User: My target is the UPF0102 protein FJZ97_07270 from Chloroflexota. How does the starting minibinder sit on it?

Target: MSPPSLGAWGEARAREHLLAQGYTLLASNWRCREGELDLVAEIEGTLVFVEVKTRRSTAYGRPEEAISARKARHLVQAALSYLEASQVADRDWRVDVIAITAARGPRLVQLEHFVDALHGERA

Starting binder: SNKTKKQILAKIDELLDFAENNKDEIPPTKVKVFKKQLIKLGKEMKKKKPDLKKLKEIALIIKLAEVKGAEEIIEDLMILMEKYIAENQ

Co-folded model of the target and the binder:
Amino acid sequence: MSPPSLGAWGEARAREHLLAQGYTLLASNWRCREGELDLVAEIEGTLVFVEVKTRRSTAYGRPEEAISARKARHLVQAALSYLEASQVADRDWRVDVIAITAARGPRLVQLEHFVDALHGERA
Amino acid sequence: SNKTKKQILAKIDELLDFAENNKDEIPPTKVKVFKKQLIKLGKEMKKKKPDLKKLKEIALIIKLAEVKGAEEIIEDLMILMEKYIAENQ
């Protein structure tokens, strides 16, 4: 059996983190015409759309905590589609980023959870 | 400027009126999202020091809701928001 992709491995780590922090997981890899949502979760009545970013520790640069403007548009479009399809448009919601750095194996080196990270760029 | 802020608040009110007057022609979920974000925008705009990042986020959601029939009013709002943000950077 083939090992999971780095992305699938990272999503599993993100799911574990969210559960440990008290979130309820509602969906994963939710797709629509305009984009996709890696994870959909809930905490204290708030819907949380989570973008998971995974890279190897040997990759150049740091894990990106901000979402590019293009990605933000796609995430908002996917979020709006989810709200419509699930008939929960009156719920509070936000977009979070979970940035994961992996070593060989893969092994978790770092996990950072950036709450309310729907921005075009970092300052 | 205070003038731009007043123009934005007026456009928010215009869009809220549009959504209420046309709610039977707009998907109910879109109406709810649209109205909620307009209210949030108005509340943020009324603060002494509005958070410019929050303003950009709310404006993006309003635009991407793509409420049919409101396109011109929404574009007017976006132009005013860009002006306000540029003035307050």

Advisor: Every structure here is a computed model, and every binding outcome is a prediction rather than a measurement. On binder helix 2, T29, K32 and V33 lie against a patch formed by target L80, E84 and A89, while K36 reaches target D90 and D92. On helix 3, I61 and L64 cover the area around target V76, and K53 and E57 meet the target loop carrying L118 and H119.

User: Is the mutant with V to H at position 31 worse at binding than the starting design?

Advisor: Binder V31, on helix 2, has no lasting target contact. Predicted binding is equivalent. Histidine finds no partner either, so the starting design remains the running best.

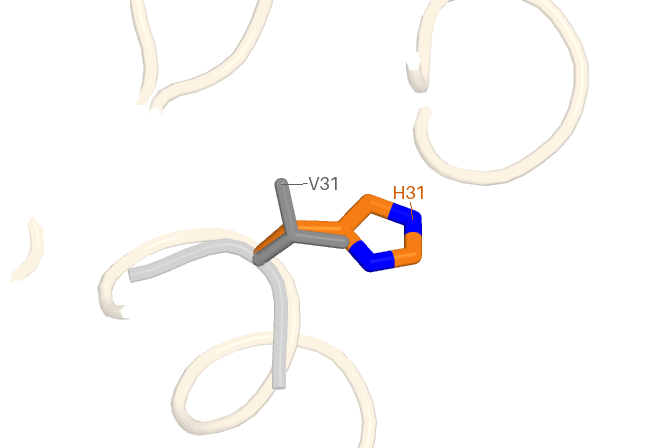
V to H at position 31, with the old side chain gray and the new one orange; target residues, blue in close-ups, are too distant to appear. Here and below, any dashes link polar atoms that lie close in one sampled model; some don't hold up in repeat predictions, and the text doesn't count them.

User: What is the expected effect of Q to K at position 37 with L to A at position 64?

Advisor: Binder Q37 grazes target W93, and L64 rests against target R73, V76 and Q77. The pair is expected to enhance binding and joins the running best. K37 packs against W93, while A64 keeps R73 and V76 and makes a backbone hydrogen bond to Q77. The binder shifts, and its K32 gains a salt bridge to target D90. The smaller alanine may permit this resettling, but neither mutation is tested alone.

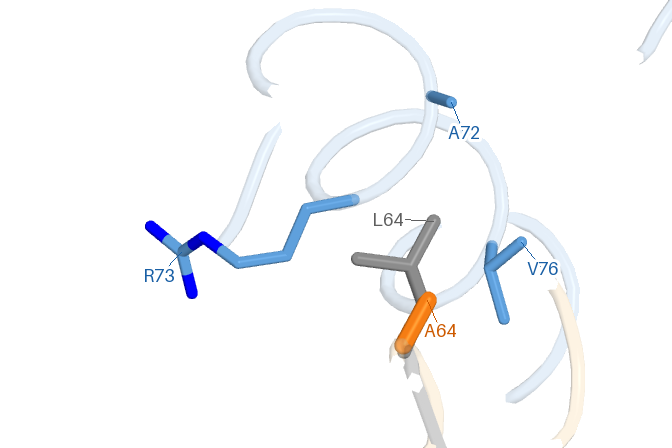
L to A at position 64 beside target A72, R73 and V76, with the old binder overlaid on the new pose.

User: Is binding impaired by V to M at position 33?

Advisor: Binder V33 touches target L80. Binding is predicted to be preserved, and valine stays. Methionine also reaches target W93, but binder A64 loses target R73, so gains and losses may cancel.

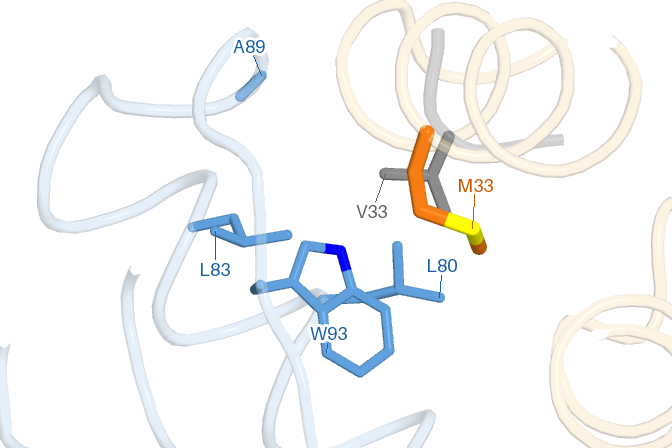
V to M at position 33, with target L80, L83, A89 and W93.

User: What verdict would you give E to S at position 57?

Advisor: Binder E57 lies against target L118, close to the negatively charged D116. The verdict is favourable: predicted binding goes up, and serine is carried forward. It only brushes those residues, so the likely benefit is relief of charge repulsion. Binder V33 also gains contact with target W93.

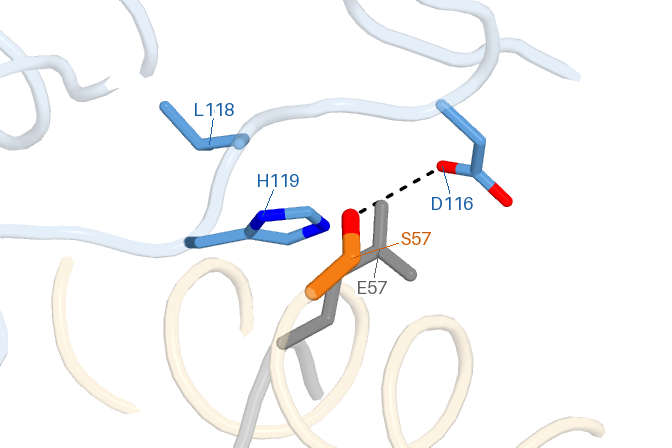
E to S at position 57, with target D116, L118 and H119.

User: Were the binder to carry Q to M at position 89, how would it fare?

Advisor: Q89 ends the binder chain and has no stable hold on the target. The mutant is predicted to be on par with the running best and is not kept. Methionine is just as unengaged.

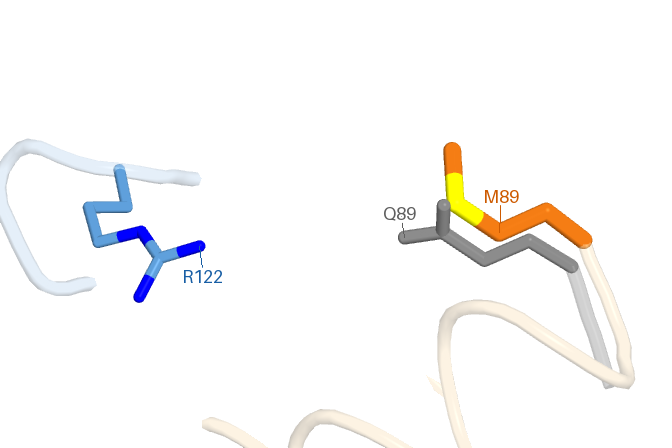
Q to M at position 89, with target R122.

User: Does K to G at position 56 with L to Q at position 60 make binding worse?

Advisor: On helix 3, K56 skims target L118, while L60 contacts target A72, L118 and H119. Predicted binding is far better, making this the running best. G56 lightly touches H119, Q60 keeps only L118, and binder S57 settles against target D116. These contacts do not explain so large a gain, and the credit belongs to the pair.

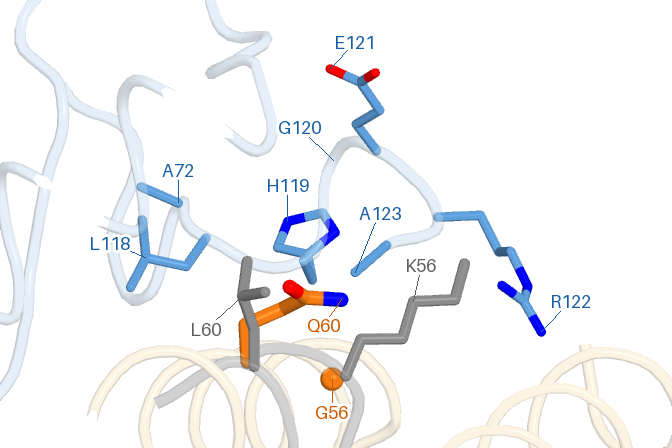
K to G at position 56 and L to Q at position 60, with target A72 and L118 through A123.

User: What should I expect from V to S at position 33 with E to S at position 66?

Advisor: Binder V33 sits against target L80 and W93, and E66, in a binder loop, forms a salt bridge with target R73. The pair is expected to diminish binding greatly and is dropped. S33 hydrogen-bonds to W93 but gives up the hydrophobic packing, while S66 hardly reaches R73. Either loss could be responsible, and new polar contacts elsewhere apparently fail to compensate.

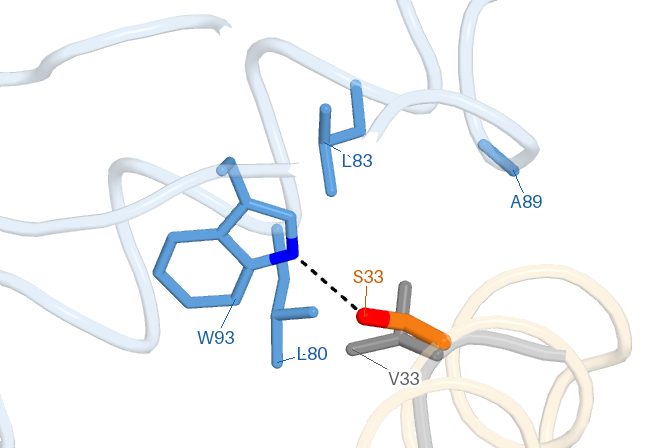
V to S at position 33, with target L80, L83, A89 and W93.

User: Is binding impaired by V to Q at position 33 with S to R at position 57?

Advisor: Binder V33 contacts target L80 and W93, and S57 contacts target D116 and L118. Yes, modelled binding is impaired, so neither mutation is kept. Q33 hydrogen-bonds to W93 and the backbone of target A89 and R91, and R57 forms a salt bridge with D116. However, binder K32 loses its bridge to target D90, and K37 loses a hydrogen bond to the W93 backbone. The new bonds may not repay those losses and the cost of stripping water from polar groups.

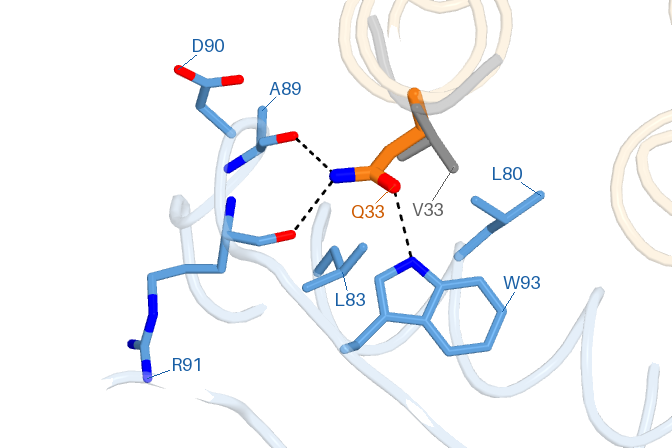
V to Q at position 33, with target L80, L83, A89, D90, R91 and W93.

User: What is your verdict on K to R at position 36?

Advisor: Binder K36 hydrogen-bonds to the backbone of target D90 and pairs with the charge of D92. The verdict is neutral: predicted binding is flat, and lysine stays. Arginine keeps both bonds, suggesting that either positive side chain serves.

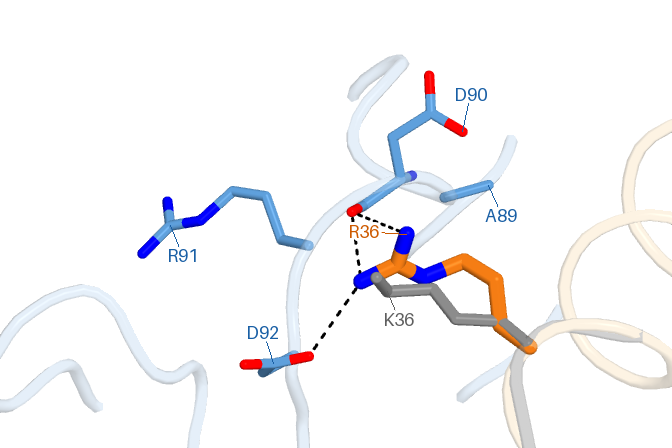
K to R at position 36, with target A89 through D92.

User: How would the binder fare with E to K at position 82?

Advisor: E82, on helix 4, forms a salt bridge with target R122. Binding is expected to match the running best, which stands. Lysine loses the contact, so that bridge probably contributes little.

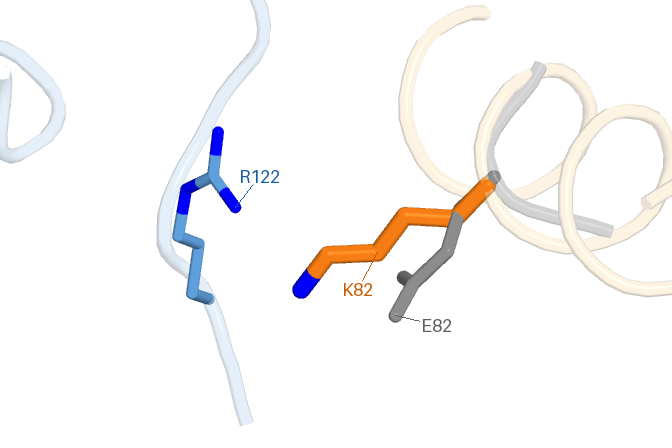
E to K at position 82, with target R122.

User: Is the mutant with I to W at position 61 worse than the running best?

Advisor: Binder I61 nestles among target V76, W93 and L118. Yes, predicted binding is far worse, and isoleucine stays. Tryptophan keeps those neighbours and adds target A79, but its bulky ring probably fits this hydrophobic patch poorly.

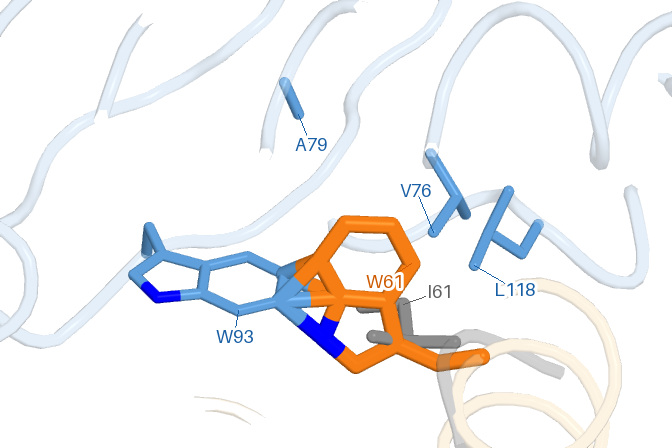
I to W at position 61, with target V76, A79, W93 and L118.

User: What is the expected effect of I to L at position 79?

Advisor: I79, on helix 4, makes no persistent target contact. No effect on binding is expected, and the running best is unchanged. Leucine likewise stays out of the interface.

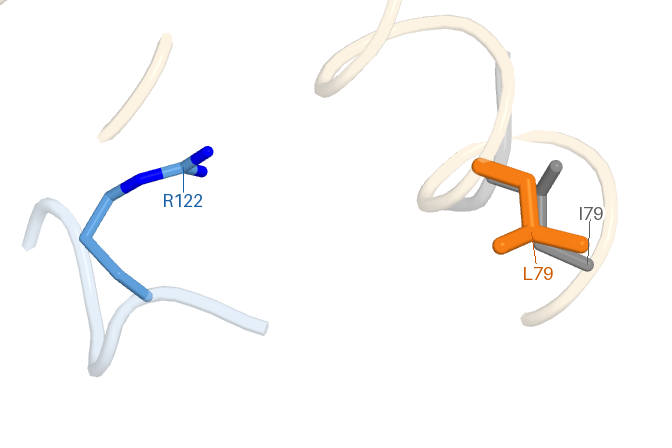
I to L at position 79, with target R122.

User: Is binding impaired by K to R at position 36 with A to T at position 65?

Advisor: Binder K36 holds target D90 and D92, and A65 makes a backbone hydrogen bond to target Q77. No, predicted binding is preserved, though the pair is not adopted. R36 keeps lysine's bonds, while T65 only grazes target V76 and Q77, suggesting that the bond from position 65 is dispensable.

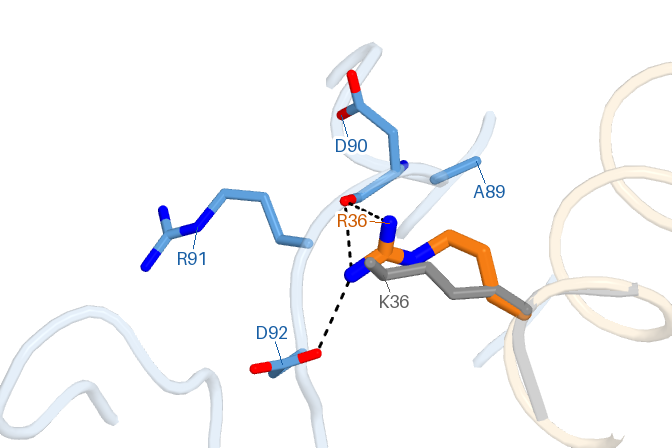
K to R at position 36, beside target A89, D90, R91 and D92.

User: How would you judge K to R at position 36 with E to Q at position 82?

Advisor: Binder K36 and E82 form salt bridges with target D92 and R122, respectively. Computed binding is flat, so the running best stands. R36 retains its bridge, while Q82 just brushes target E121 and R122, again suggesting that the charge at 82 matters little.

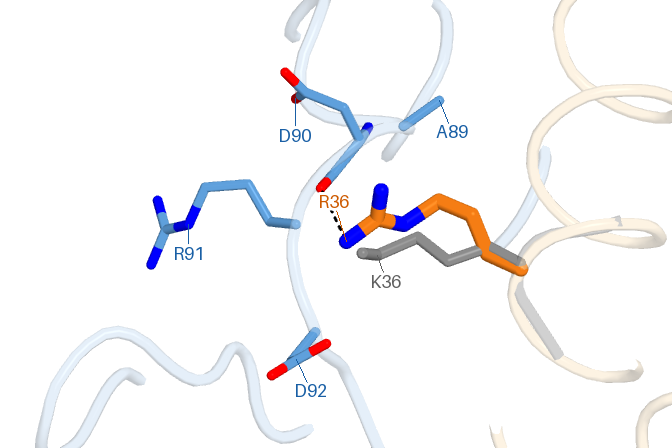
K to R at position 36, near target A89 through D92.

User: Were the binder to carry I to V at position 61 and K to H at position 63, how would it fare?

Advisor: Binder I61 touches target V76, W93 and L118, whereas K63 has no regular partner. Predicted binding is worse, and the pair is set aside. V61 no longer reaches L118, and H63 remains unengaged. The shorter side chain at 61 is the likelier cause, although it is not tested alone.

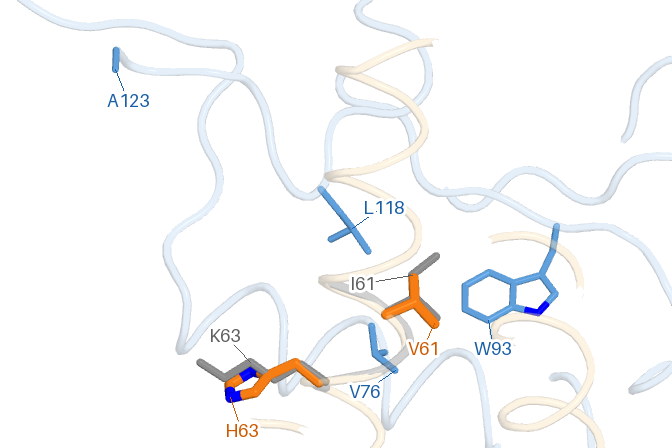
I to V at position 61 and K to H at position 63, with target V76, W93, L118 and A123.

User: Is the mutant with K to I at position 30 and K to M at position 37 worse at binding?

Advisor: Binder K30 skims target L80, while K37 lies against target W93 and hydrogen-bonds to its backbone. Yes, predicted binding is far worse, so both lysines stay. I30 still only skims L80, but M37 loses W93, and binder K32 loses its bridge to target D90. Methionine's inability to donate that hydrogen bond is a plausible cause, though position 30 may contribute.

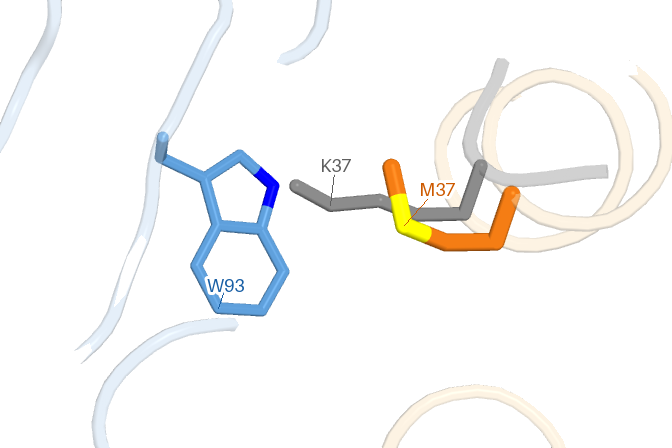
K to M at position 37, with target W93.

User: Which design is best overall?

Advisor: It carries Q to K at position 37, K to G at position 56, E to S at position 57, L to Q at position 60 and L to A at position 64. It is predicted to bind far better than the start, with a confidently modelled interface.

Final binder: SNKTKKQILAKIDELLDFAENNKDEIPPTKVKVFKKKLIKLGKEMKKKKPDLKKLGSIAQIIKAAEVKGAEEIIEDLMILMEKYIAENQ

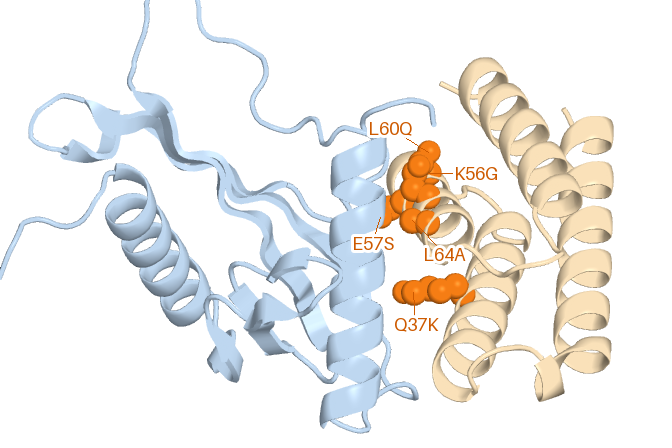
The final complex, with the target pale blue, the binder pale orange and side chains that differ from the start as orange spheres.

User: What does this target want from a binder?

Advisor: The predictions favour a hydrophobic centre against target V76, L80, W93 and L118, supplied by isoleucine at binder position 61 and valine, or perhaps methionine, at 33. Around it they favour positive side chains: binder K32 and lysine or arginine at 36 facing target D90 and D92, and K37 reaching the backbone of target W93. Binder E66 opposite target R73 appears worth keeping, whereas the salt bridge from position 82 seems optional.

On helix 3, they favour a small, neutral serine at 57, along with G56, Q60 and A64, although support for those three comes only from paired mutations. They argue against a negative charge beside target D116 and against tryptophan at binder position 61. Less certainly, since the mutations come in pairs, they disfavour shortening 61, making 33 polar or removing the lysine at 37.